# Interface mutations in an antibody Fv against Death-on-curing protein

The starting design was an antibody Fv that lay across a mostly helical face of its target, Death-on-curing protein, using loops from both VH and VL. All structures here were modeled, and every binding effect is a prediction drawn from them.

Target sequence: MSSWRWIRADLVYAVHEIQLARHGGLDGIRDKNAVESALARPEQLDAYGNPKPDTADLAAAYAYGFARNHGFSDGNKRTAWVIARVFLADNGLSLQFSEIDAIHTMESVANGSLEEKQLADWFRQRIV

Starting design: VH: QVQLVQSGAEVKKPGASVKVSCKASGYTFTKYFIHWVRQAPGQGLEWVGWINFENGRTFYAQKFRGRVTMTRDTSISTAYMELSRLRSDDTAVYYCAREEYLGDFDFGWFDPWGRGTLVTVSS VL: QAVLTQPPSVSGAPGQRVTISCTGSSSYIAFDLGMHWYQQLPGTAPKLLIYEGTNRPSGVPDRFSGSKSGTSASLAITGLQAEDEADYYCQSFDLLTKTYVFGGGTQLTVL

Folding the sequences together gives this model.
């Protein structure tokens, strides 16, 4: 088993709440199983993935899962982005990115035009 | 260049209310957060809460919920903090500060700060 | 609520190097997302000194530098000068309580 510091469920709900508080949007959990599935995917990928995932793969799995699985009524993109950032930070890594690029990238994930592997490459190129 | 100009010092009795103003000048932003931070004499900085200047949403530190109200007037670029049921331990300098942030996704830092408004609560 | 711990005071002679530590009590203080340093000269408002752990805003001398790792951050001042005598605060964001958190402050004395 990996020694990565994994994202806890209570953090996901807290991040979602603050994103709605700051920016507005519909409150509520649309699908609790989708939230739990998005949390479990990176750990499953690390345990069983071949080849073994790197931190970019894991960050992308978090961001893609939360942006696409629609576990919340609103704020999924913002929650997805913050969770991926926190995962990298908790594991000693930082991103270098432009605000405009990050927004466009997360919009592309949410609308289906950017796939998880492409998102992993996007993170990998920006981890410092 | 942004400046935050705060209202003048206030002296109040316990049980009264105070309303401090914070006017932004020298630029126009469409999206930003104004924070209030206080500092009692000889003490450190204590975060009170924020207001989203664009939409008027607020969030207050637990200690102040029920006593603080933050508002804004977009027509004069001014934010307000009102603190009610004042006690002697509310004596402090009250700063406003603008949060600079990296867009919709991240949390920012405070720049600039107002010069502060001294509120003295004494019987 | 998370706590940011700083030493209450540090001192140094002119020309020397000092460091000020800032340590978070919770893993949910996300320093990469929001870790900053402020200088407060006597009788004045705080002023931004370092943002996002390592970045200096325009006008801050390069003898001020920041570093971060995990739940810890450090401010270093080299070539210490008399005008550096001030209080220094670290600040971050507690994601669980949704609060902005300041350290207790560090009083720097220049001997």
């Amino acid at each position: 088993m990996s020694s990565w510091r994994w994202i806890r469920a209570d953090l996901v709900y807290a991040v979602h709440e603050i994103q709605l508080a700051r920016h507005g949007g519909l409150d509520g959990i649309r699908d609790k199983n989708a939230v739990e599935s998005a949390l479990a995917r990176p750990e499953q990928l690390d345990a069983y993935g071949n080849p073994k995932p790197d931190t970019a793969d894991l960050a992308a799995a978090y961001a893609y899962g939360f942006a696409r699985n629609h576990g919340f009524s609103d704020g999924n993109k913002r929650t997805a982005w913050v969770i991926a950032r926190v995962f990298l930070a908790d594991n000693g890594l930082s991103l270098q990115f432009s605000e405009i690029d990050a927004i466009h990238t997360m919009e592309s994930v949410a609308n289906g035009s950017l796939e998880e592997k492409q998102l992993a490459d996007w993170f990998r190129q920006r981890i410092v | 260049q942004v400046q935050l100009v705060q209202s003048g010092a206030e002296v109040k009795k316990p049980g009264a209310s105070v309303k401090v103003s914070c006017k932004a000048s020298g630029y126009t932003f469409t999206k930003y957060f104004i924070h209030w931070v206080r500092q009692a004499p000889g003490q450190g900085l204590e975060w009170v809460g924020w207001i989203n200047f664009e939409n008027g949403r607020t969030f207050y530190a637990q200690k102040f919920r029920g006593r603080v109200t933050m508002t804004r007037d977009t027509s004069i670029s001014t934010a307000y903090m009102e603190l009610s049921r004042l006690r002697s331990d509310d004596t402090a300098v009250y700063y406003c500060a603008r949060e600079e942030y990296l867009g919709d996704f991240d949390f920012g830092w405070f720049d600039p700060w107002g010069r502060g408004t001294l509120v003295t609560v004494s019987s | 609520q998370a706590v940011l711990t700083q030493p209450p005071s540090v001192s140094g002679a002119p020309g020397q190097r000092v460091t000020i530590s800032c340590t978070g009590s919770s893993s949910y203080i996300a320093f990469d997302l929001g870790m900053h340093w402020y200088q407060q000269l006597p009788g004045t408002a705080p002023k931004l000194l370092i943002y996002e752990g390592t970045n200096r805003p325009s006008g801050v001398p390069d003898r001020f530098s920041g570093s971060k790792s995990g739940t810890s951050a450090s401010l270093a001042i080299t070539g210490l000068q008399a005008e550096d005598e001030a209080d220094y605060y670290c600040q971050s964001f507690d994601l669980l309580t949704k609060t902005y958190v300041f350290g207790g402050g560090t009083q720097l004395t220049v001997l």

Numbering runs sequentially along each chain. Target R22 was enclosed by VH F33, W50 and F107, with a salt bridge to VH E99 and hydrogen bonds to VH N52 and VL Y100. In CDR-H3, VH F105 rested among target R78, W81, A102, I103 and M106. The VL loops covered target L11, E17, I18, R85 and V86. Each variant was built on the best design so far, called the baseline, and compared with it.

## 1. VH F33E and VL K98F

VH F33 had leaned on target R22, while VL K98 lay along target I18 and formed a salt bridge with E17. The variant was predicted to bind the target worse and was discarded.

VH E33 only grazed target R22, and VL F98 settled against target A14, V15 and I18. The new hydrophobic contact probably did not repay the lost salt bridge and aromatic packing, although neither mutation was tested alone.

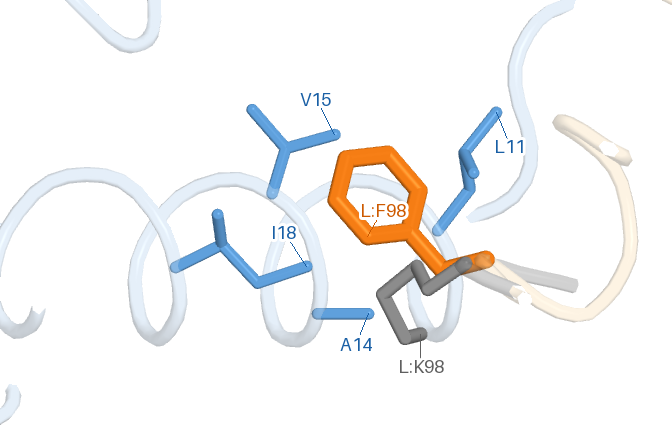
VL K98F near target L11, A14, V15 and I18, with the old side chain (overlaid on the new pose) in gray, the new one in orange and target residues in blue. Each close-up shows one of several predicted models, with close polar atoms joined by dashes; the text counts only contacts that most of the models share.

## 2. VH F33D and VL D32L

These mutations replaced the VH ring beside target R22 and the VL aspartate hydrogen-bonded to target S94. With both introduced, the computed verdict was no change in binding, so the baseline stood.

VH D33 made no lasting contact, whereas VL L32 met target R85 through packing and a backbone hydrogen bond. Either the ring was dispensable or the leucine offset its loss.

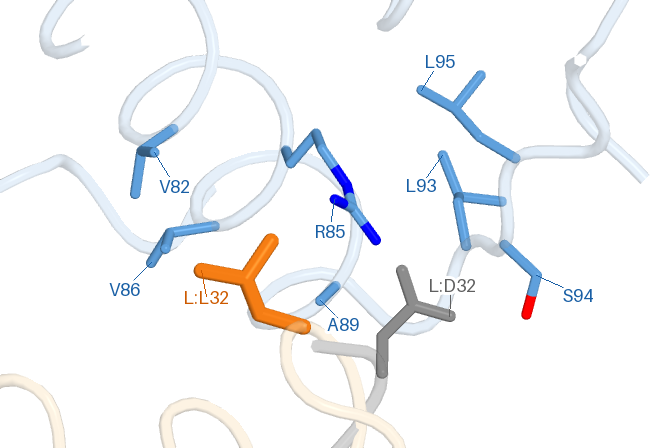
VL D32L among target V82, R85, V86, A89 and S94.

## 3. VH D104Q and VL D32W

VH D104 had paired with target R78 and made a backbone hydrogen bond to H23; VL D32 had touched target S94. The variant was expected to leave the Fv just as able to bind and was not adopted.

VH Q104 kept only the backbone bond, while VL W32 spread over target V82, R85, V86 and A89. Added burial may have balanced the missing salt bridge.

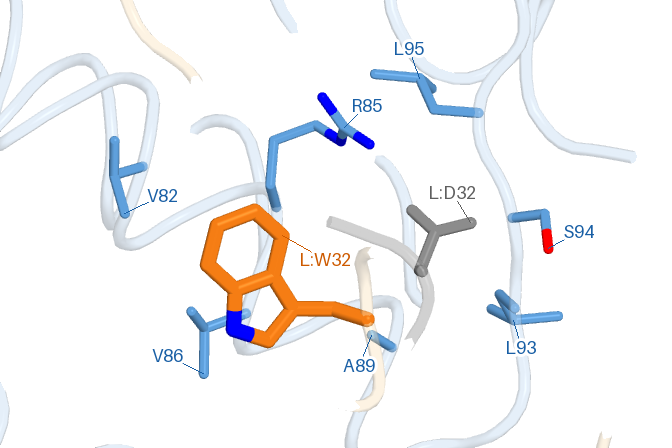
VL D32W beside target V82, R85, V86, A89 and S94.

## 4. VL Y28N and VL D32K

In CDR-L1, Y28 had hydrogen-bonded to target R8 and touched L11, and D32 had bonded to target S94. Predicted affinity held steady, leaving the baseline in place.

VL N28 lost hold of the target, but VL K32 formed a salt bridge with target D90. One peripheral polar interaction seemed to substitute for another.

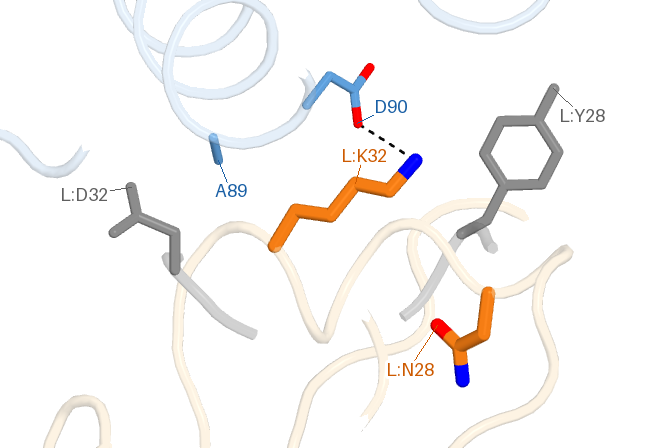
VL D32K and Y28N with target A89 and D90, the old binder overlaid on the new pose.

## 5. VH F33Y and VH Y101F

VH F33 had pressed against target R22, which VH Y101 only brushed. The mutations appeared inconsequential for modeled binding and were dropped.

VH Y33 kept the packing and added a hydrogen bond to the target R22 backbone; VH F101 stayed marginal. A new hydrogen bond replaces bonds to water, which may explain the lack of gain.

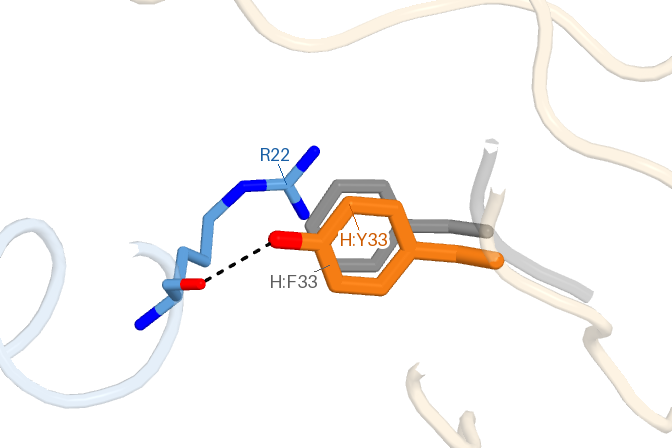
VH F33Y next to target R22.

## 6. VH W50Y and VL Y28R

VH W50 had covered target A21 and R22, and VL Y28 had engaged target R8 and L11. Computed affinity was similar to that of the baseline, which was retained.

The smaller VH Y50 reached only target R22, and VL R28 found no stable partner. CDR-H3 meanwhile gained contacts with target K77 and F97 and shed others, so the interface probably rearranged without net benefit.

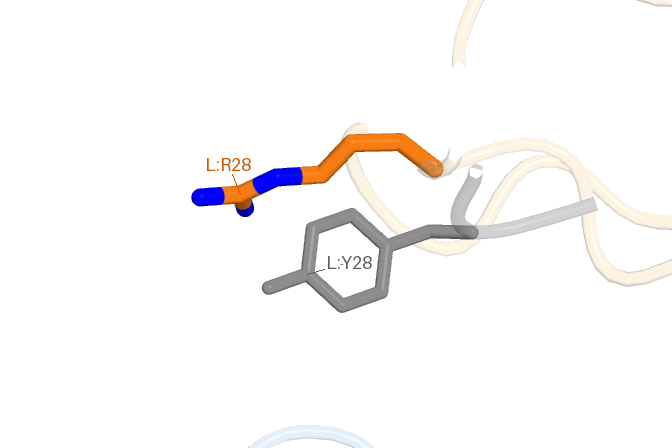
VL Y28R, the old binder overlaid on the new pose, with no target residue near enough to draw.

## 7. VH G103R and VH F105Y

VH G103 had scarcely reached target E99, while VH F105 sat among target R78, W81, A102, I103 and M106. The variant was predicted to bind about as well and was set aside.

VH R103 formed a salt bridge with target E99. VH Y105 gained target K77 and a backbone hydrogen bond to W81, but left A102 and M106. Polar gains may have been canceled by lost hydrophobic contact.

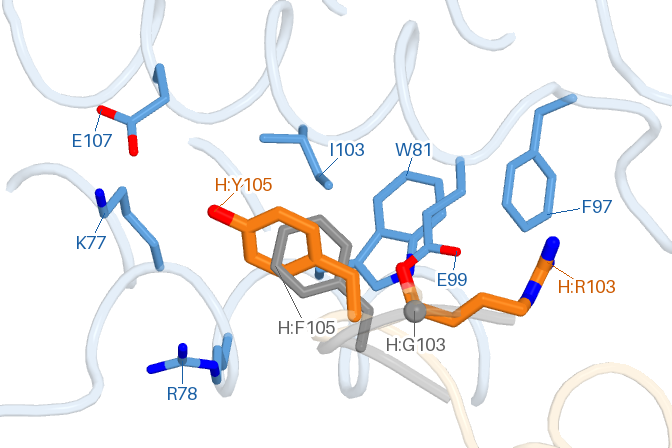
VH F105Y and G103R with target K77, R78, W81, E99 and I103.

## 8. VH W50E and VL L96R

VH W50 had rested on target A21 and R22, and VL L96 on target L11. With these mutations introduced, the prediction was unchanged binding, and neither was kept.

VH E50 formed a salt bridge with target R22, which lost its contact with VH F107, and VL R96 disengaged. Charge pairing could apparently stand in for some aromatic packing around the target arginine.

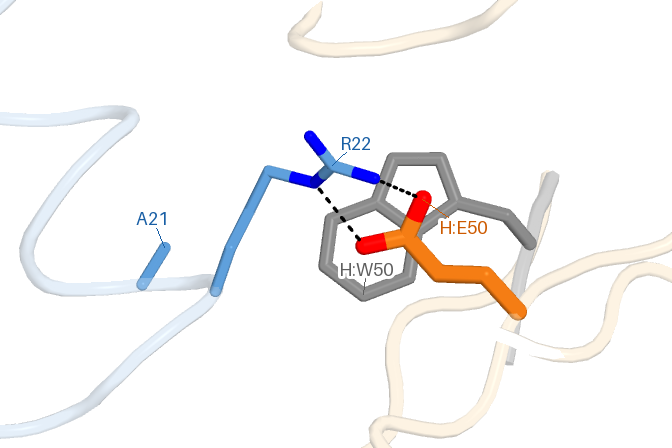
VH W50E beside target A21 and R22.

## 9. VH E99R and VL Y100W

Both original residues had engaged target R22, VH E99 by a salt bridge and VL Y100 by a hydrogen bond. The variant was expected to leave the Fv far less able to bind and was rejected.

The Fv could not be placed reliably on the target, so no new contacts could be assigned. A positive charge facing target R22 would plausibly repel it, and tryptophan lacks the tyrosine hydroxyl, but the two effects were not separated.

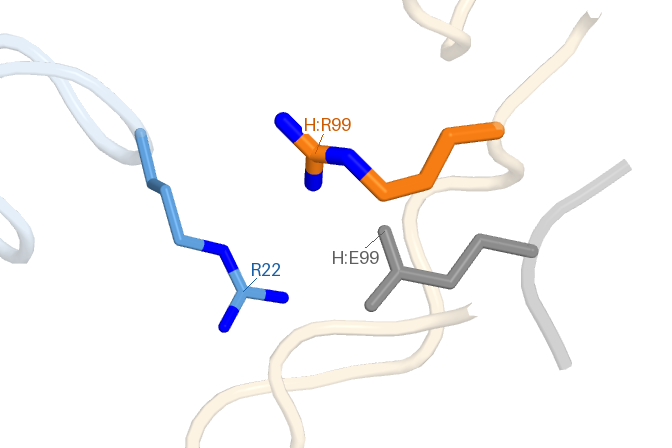
VH E99R with target R22.

## 10. VH L102G and VL L33I

VH L102 had only skimmed target E99, and VL L33 had lain against target R85. Modeled affinity stayed level, and the starting design remained the baseline.

VH G102 was equally peripheral, while VL I33 kept target R85 and added V82. Removing a little-used side chain and exchanging similar aliphatic ones probably altered too little to matter.

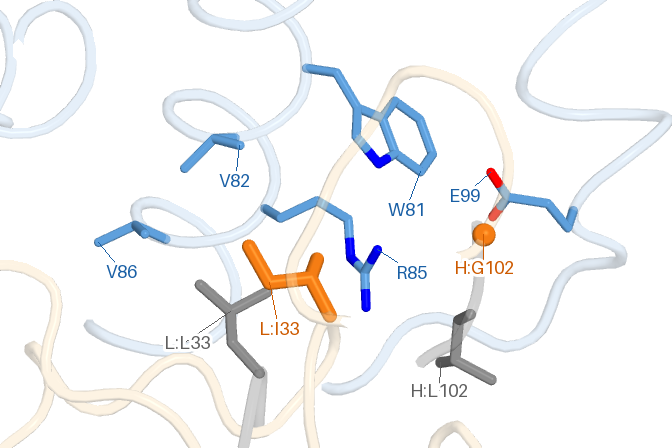
VL L33I and VH L102G with target W81, V82, R85, V86 and E99.

## 11. VH G103W and VH G108M

Of these CDR-H3 glycines, G103 had grazed target E99 and G108 had made no persistent contact. The mutations appeared beneficial to predicted binding, and the variant became the baseline.

VH W103 and its neighbor L102 now packed against target I103, and VH N55 bonded to the target H23 backbone, although VH F105 left target R78 and M106. VH M108 had no stable target contact. Hydrophobic burial or a less flexible loop could explain the gain, which cannot be assigned to either mutation alone.

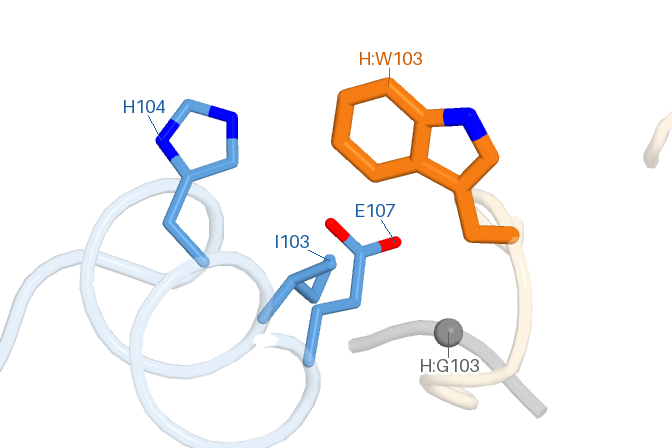
VH G103W near target I103, H104 and E107, the old binder overlaid on the new pose.

## 12. VH Y101D and VH D106L

In the new baseline, VH Y101 touched target H23, while VH D106 hydrogen-bonded to that histidine and formed a salt bridge with target R22. Computed affinity was higher than the baseline's, and both mutations were carried forward.

The pose shifted. VH L106 packed against target V82, and VH D101 lay loosely near target H23 and R78. VH D104 paired with target R85, VL L33 reached target A89, and VH N55 moved its hydrogen bond to the target R22 backbone. Leucine may have suited the nonpolar surface around target V82, though the shift obscured each mutation's share.

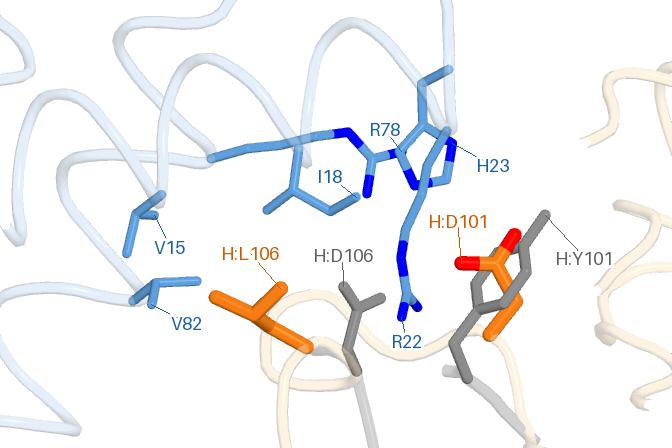
VH D106L and Y101D with target V15, I18, R22, H23, R78 and V82, the old binder overlaid on the new pose.

## 13. VH D104G and VL T54N

VH D104 now held a salt bridge with target R85, whereas VL T54 in CDR-L2 had no regular contact. The variant was predicted to bind the target better and replaced the baseline.

VH G104 touched the target only lightly, and VL N54 remained unengaged. Nearby, VH D101 gained a hydrogen bond to target H23, VH W103 reached target E99, and VH F105 traded target R22 for R85. Glycine may have given its neighbors room to settle, although an indirect contribution from VL N54 was not excluded.

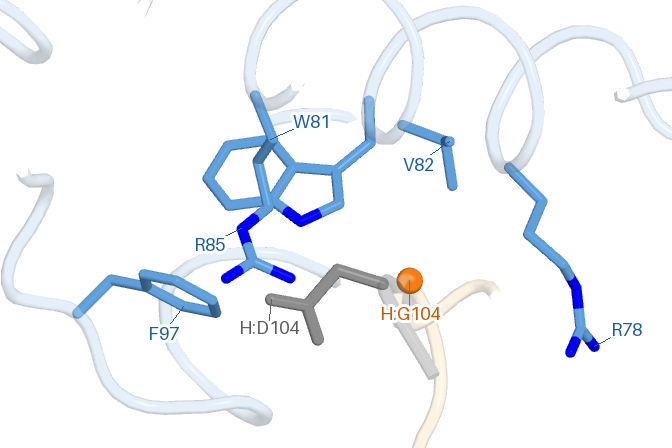
VH D104G facing target R78, W81, V82, R85 and F97.

## 14. VL D32I and VL M35A

VL D32 now touched target A89 and D90, bringing like charges close, and VL M35 had no consistent contact. With both replaced, the modeled verdict was no change in binding, and the baseline stood.

VL I32 met target D90 without the charge conflict, and VL A35 stayed out of contact. However, VL L33 slipped from target R85 and A89, possibly offsetting any relief.

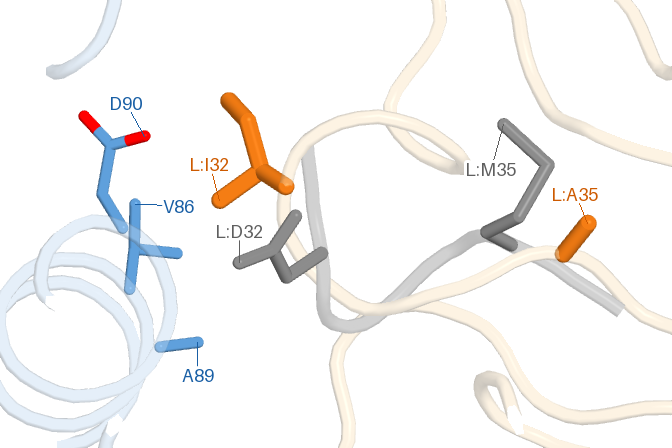
VL D32I and M35A with target V86, A89 and D90.

## 15. VH L102K and VL T97S

VH L102 had rested against target E99, while VL T97 had no stable partner on the target. The variant was expected to be just as able to bind and was not retained.

VH K102 touched the same glutamate without forming a salt bridge, and VL S97 added nothing. Merely placing opposite charges near each other seemed insufficient.

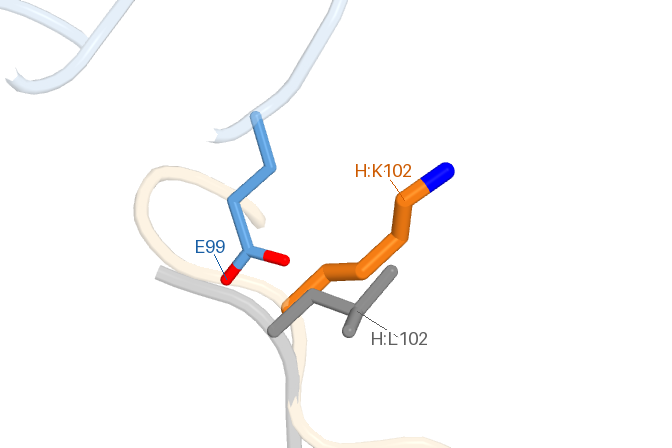
VH L102K beside target E99.

## 16. VH R57N and VH W103F

VH R57 had hovered over target L20 to G24. VH W103 was by now nested among target K77, R78, W81, E99, A102, I103 and M106, with a backbone hydrogen bond to that glutamate. Predicted affinity held steady, so the baseline was kept.

VH N57 bonded to the target A21 backbone, and VH F103 preserved every contact except target W81. A smaller aromatic ring probably filled this site adequately.

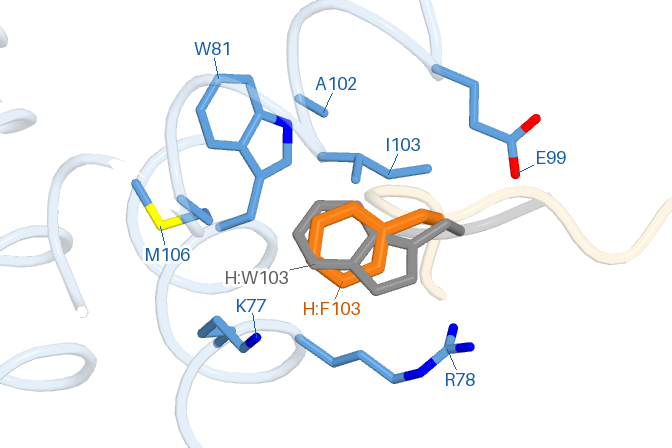
VH W103F among target K77, R78, W81, E99, A102, I103 and M106.

## 17. VL Y28L and VL L95V

VL Y28 had hydrogen-bonded to target D10, and VL L95 had covered target L11 and A14. The mutations appeared to make no difference to computed binding and were left out.

VL L28 lost contact and VL V95 kept only target L11, while VH L106 gained target R22. The lost interactions were probably minor or compensated.

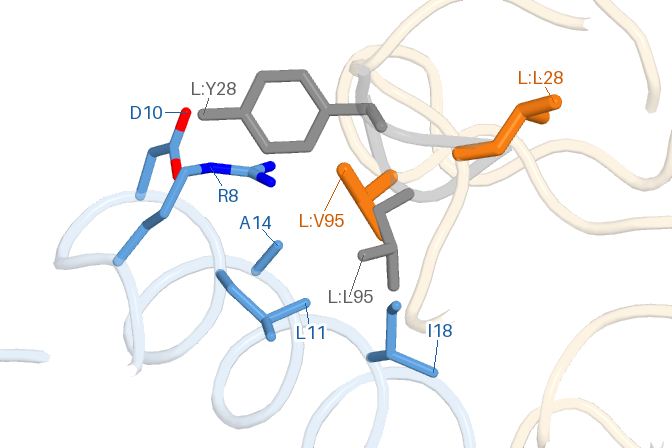
VL L95V and Y28L with target R8, D10, L11, A14 and I18.

## The final design and what the target favored

The best design was variant 13, carrying VH Y101D, G103W, D104G, D106L and G108M, together with VL T54N. It was predicted to bind far better than the starting design, with moderate confidence in the modeled interface.

Final design: VH: QVQLVQSGAEVKKPGASVKVSCKASGYTFTKYFIHWVRQAPGQGLEWVGWINFENGRTFYAQKFRGRVTMTRDTSISTAYMELSRLRSDDTAVYYCAREEDLWGFLFMWFDPWGRGTLVTVSS VL: QAVLTQPPSVSGAPGQRVTISCTGSSSYIAFDLGMHWYQQLPGTAPKLLIYEGNNRPSGVPDRFSGSKSGTSASLAITGLQAEDEADYYCQSFDLLTKTYVFGGGTQLTVL

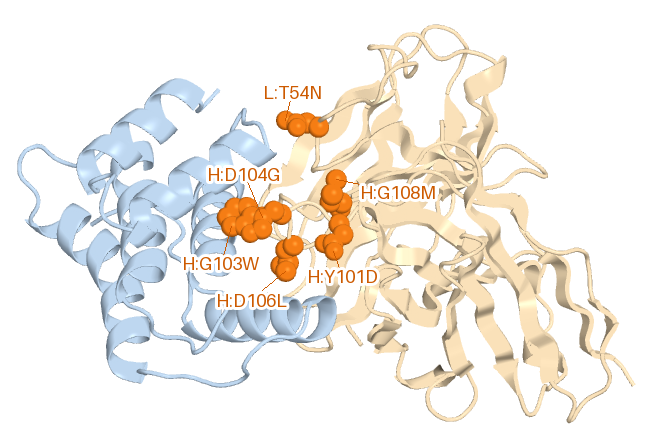
The final complex, with the target in pale blue, the binder in pale orange and side chains that differ from the start as orange spheres.

The predictions favored an acidic and aromatic enclosure for target R22: a carboxylate at VH 99, a tyrosine at VL 100, and backbone hydrogen bonds from VH N52 and N55. The rings at VH 33 and 50 completed it but could each be replaced in some variants.

They also favored hydrophobic CDR-H3 side chains against the helices. Tryptophan or phenylalanine at VH 103 fitted between target R78, I103 and M106, and leucine at VH 106 covered target V15, I18 and V82. These were accompanied by glycine at VH 104, VH F105 against target R85 and F97, and VH D101 bonded to target H23. Because mutations came in pairs, individual contributions remained inferences.

On the VL side, nonpolar residues at 33, 93 and 95 covered the helical surface, while VL K98 paired with target E17 and VL E52 with target R85. Variants at VL 28 and 32 changed contacts without predicted gain. The combinations to avoid were a positive charge at VH 99 with tryptophan at VL 100, and, less severely, loss of the VL K98 salt bridge along with the VH 33 ring.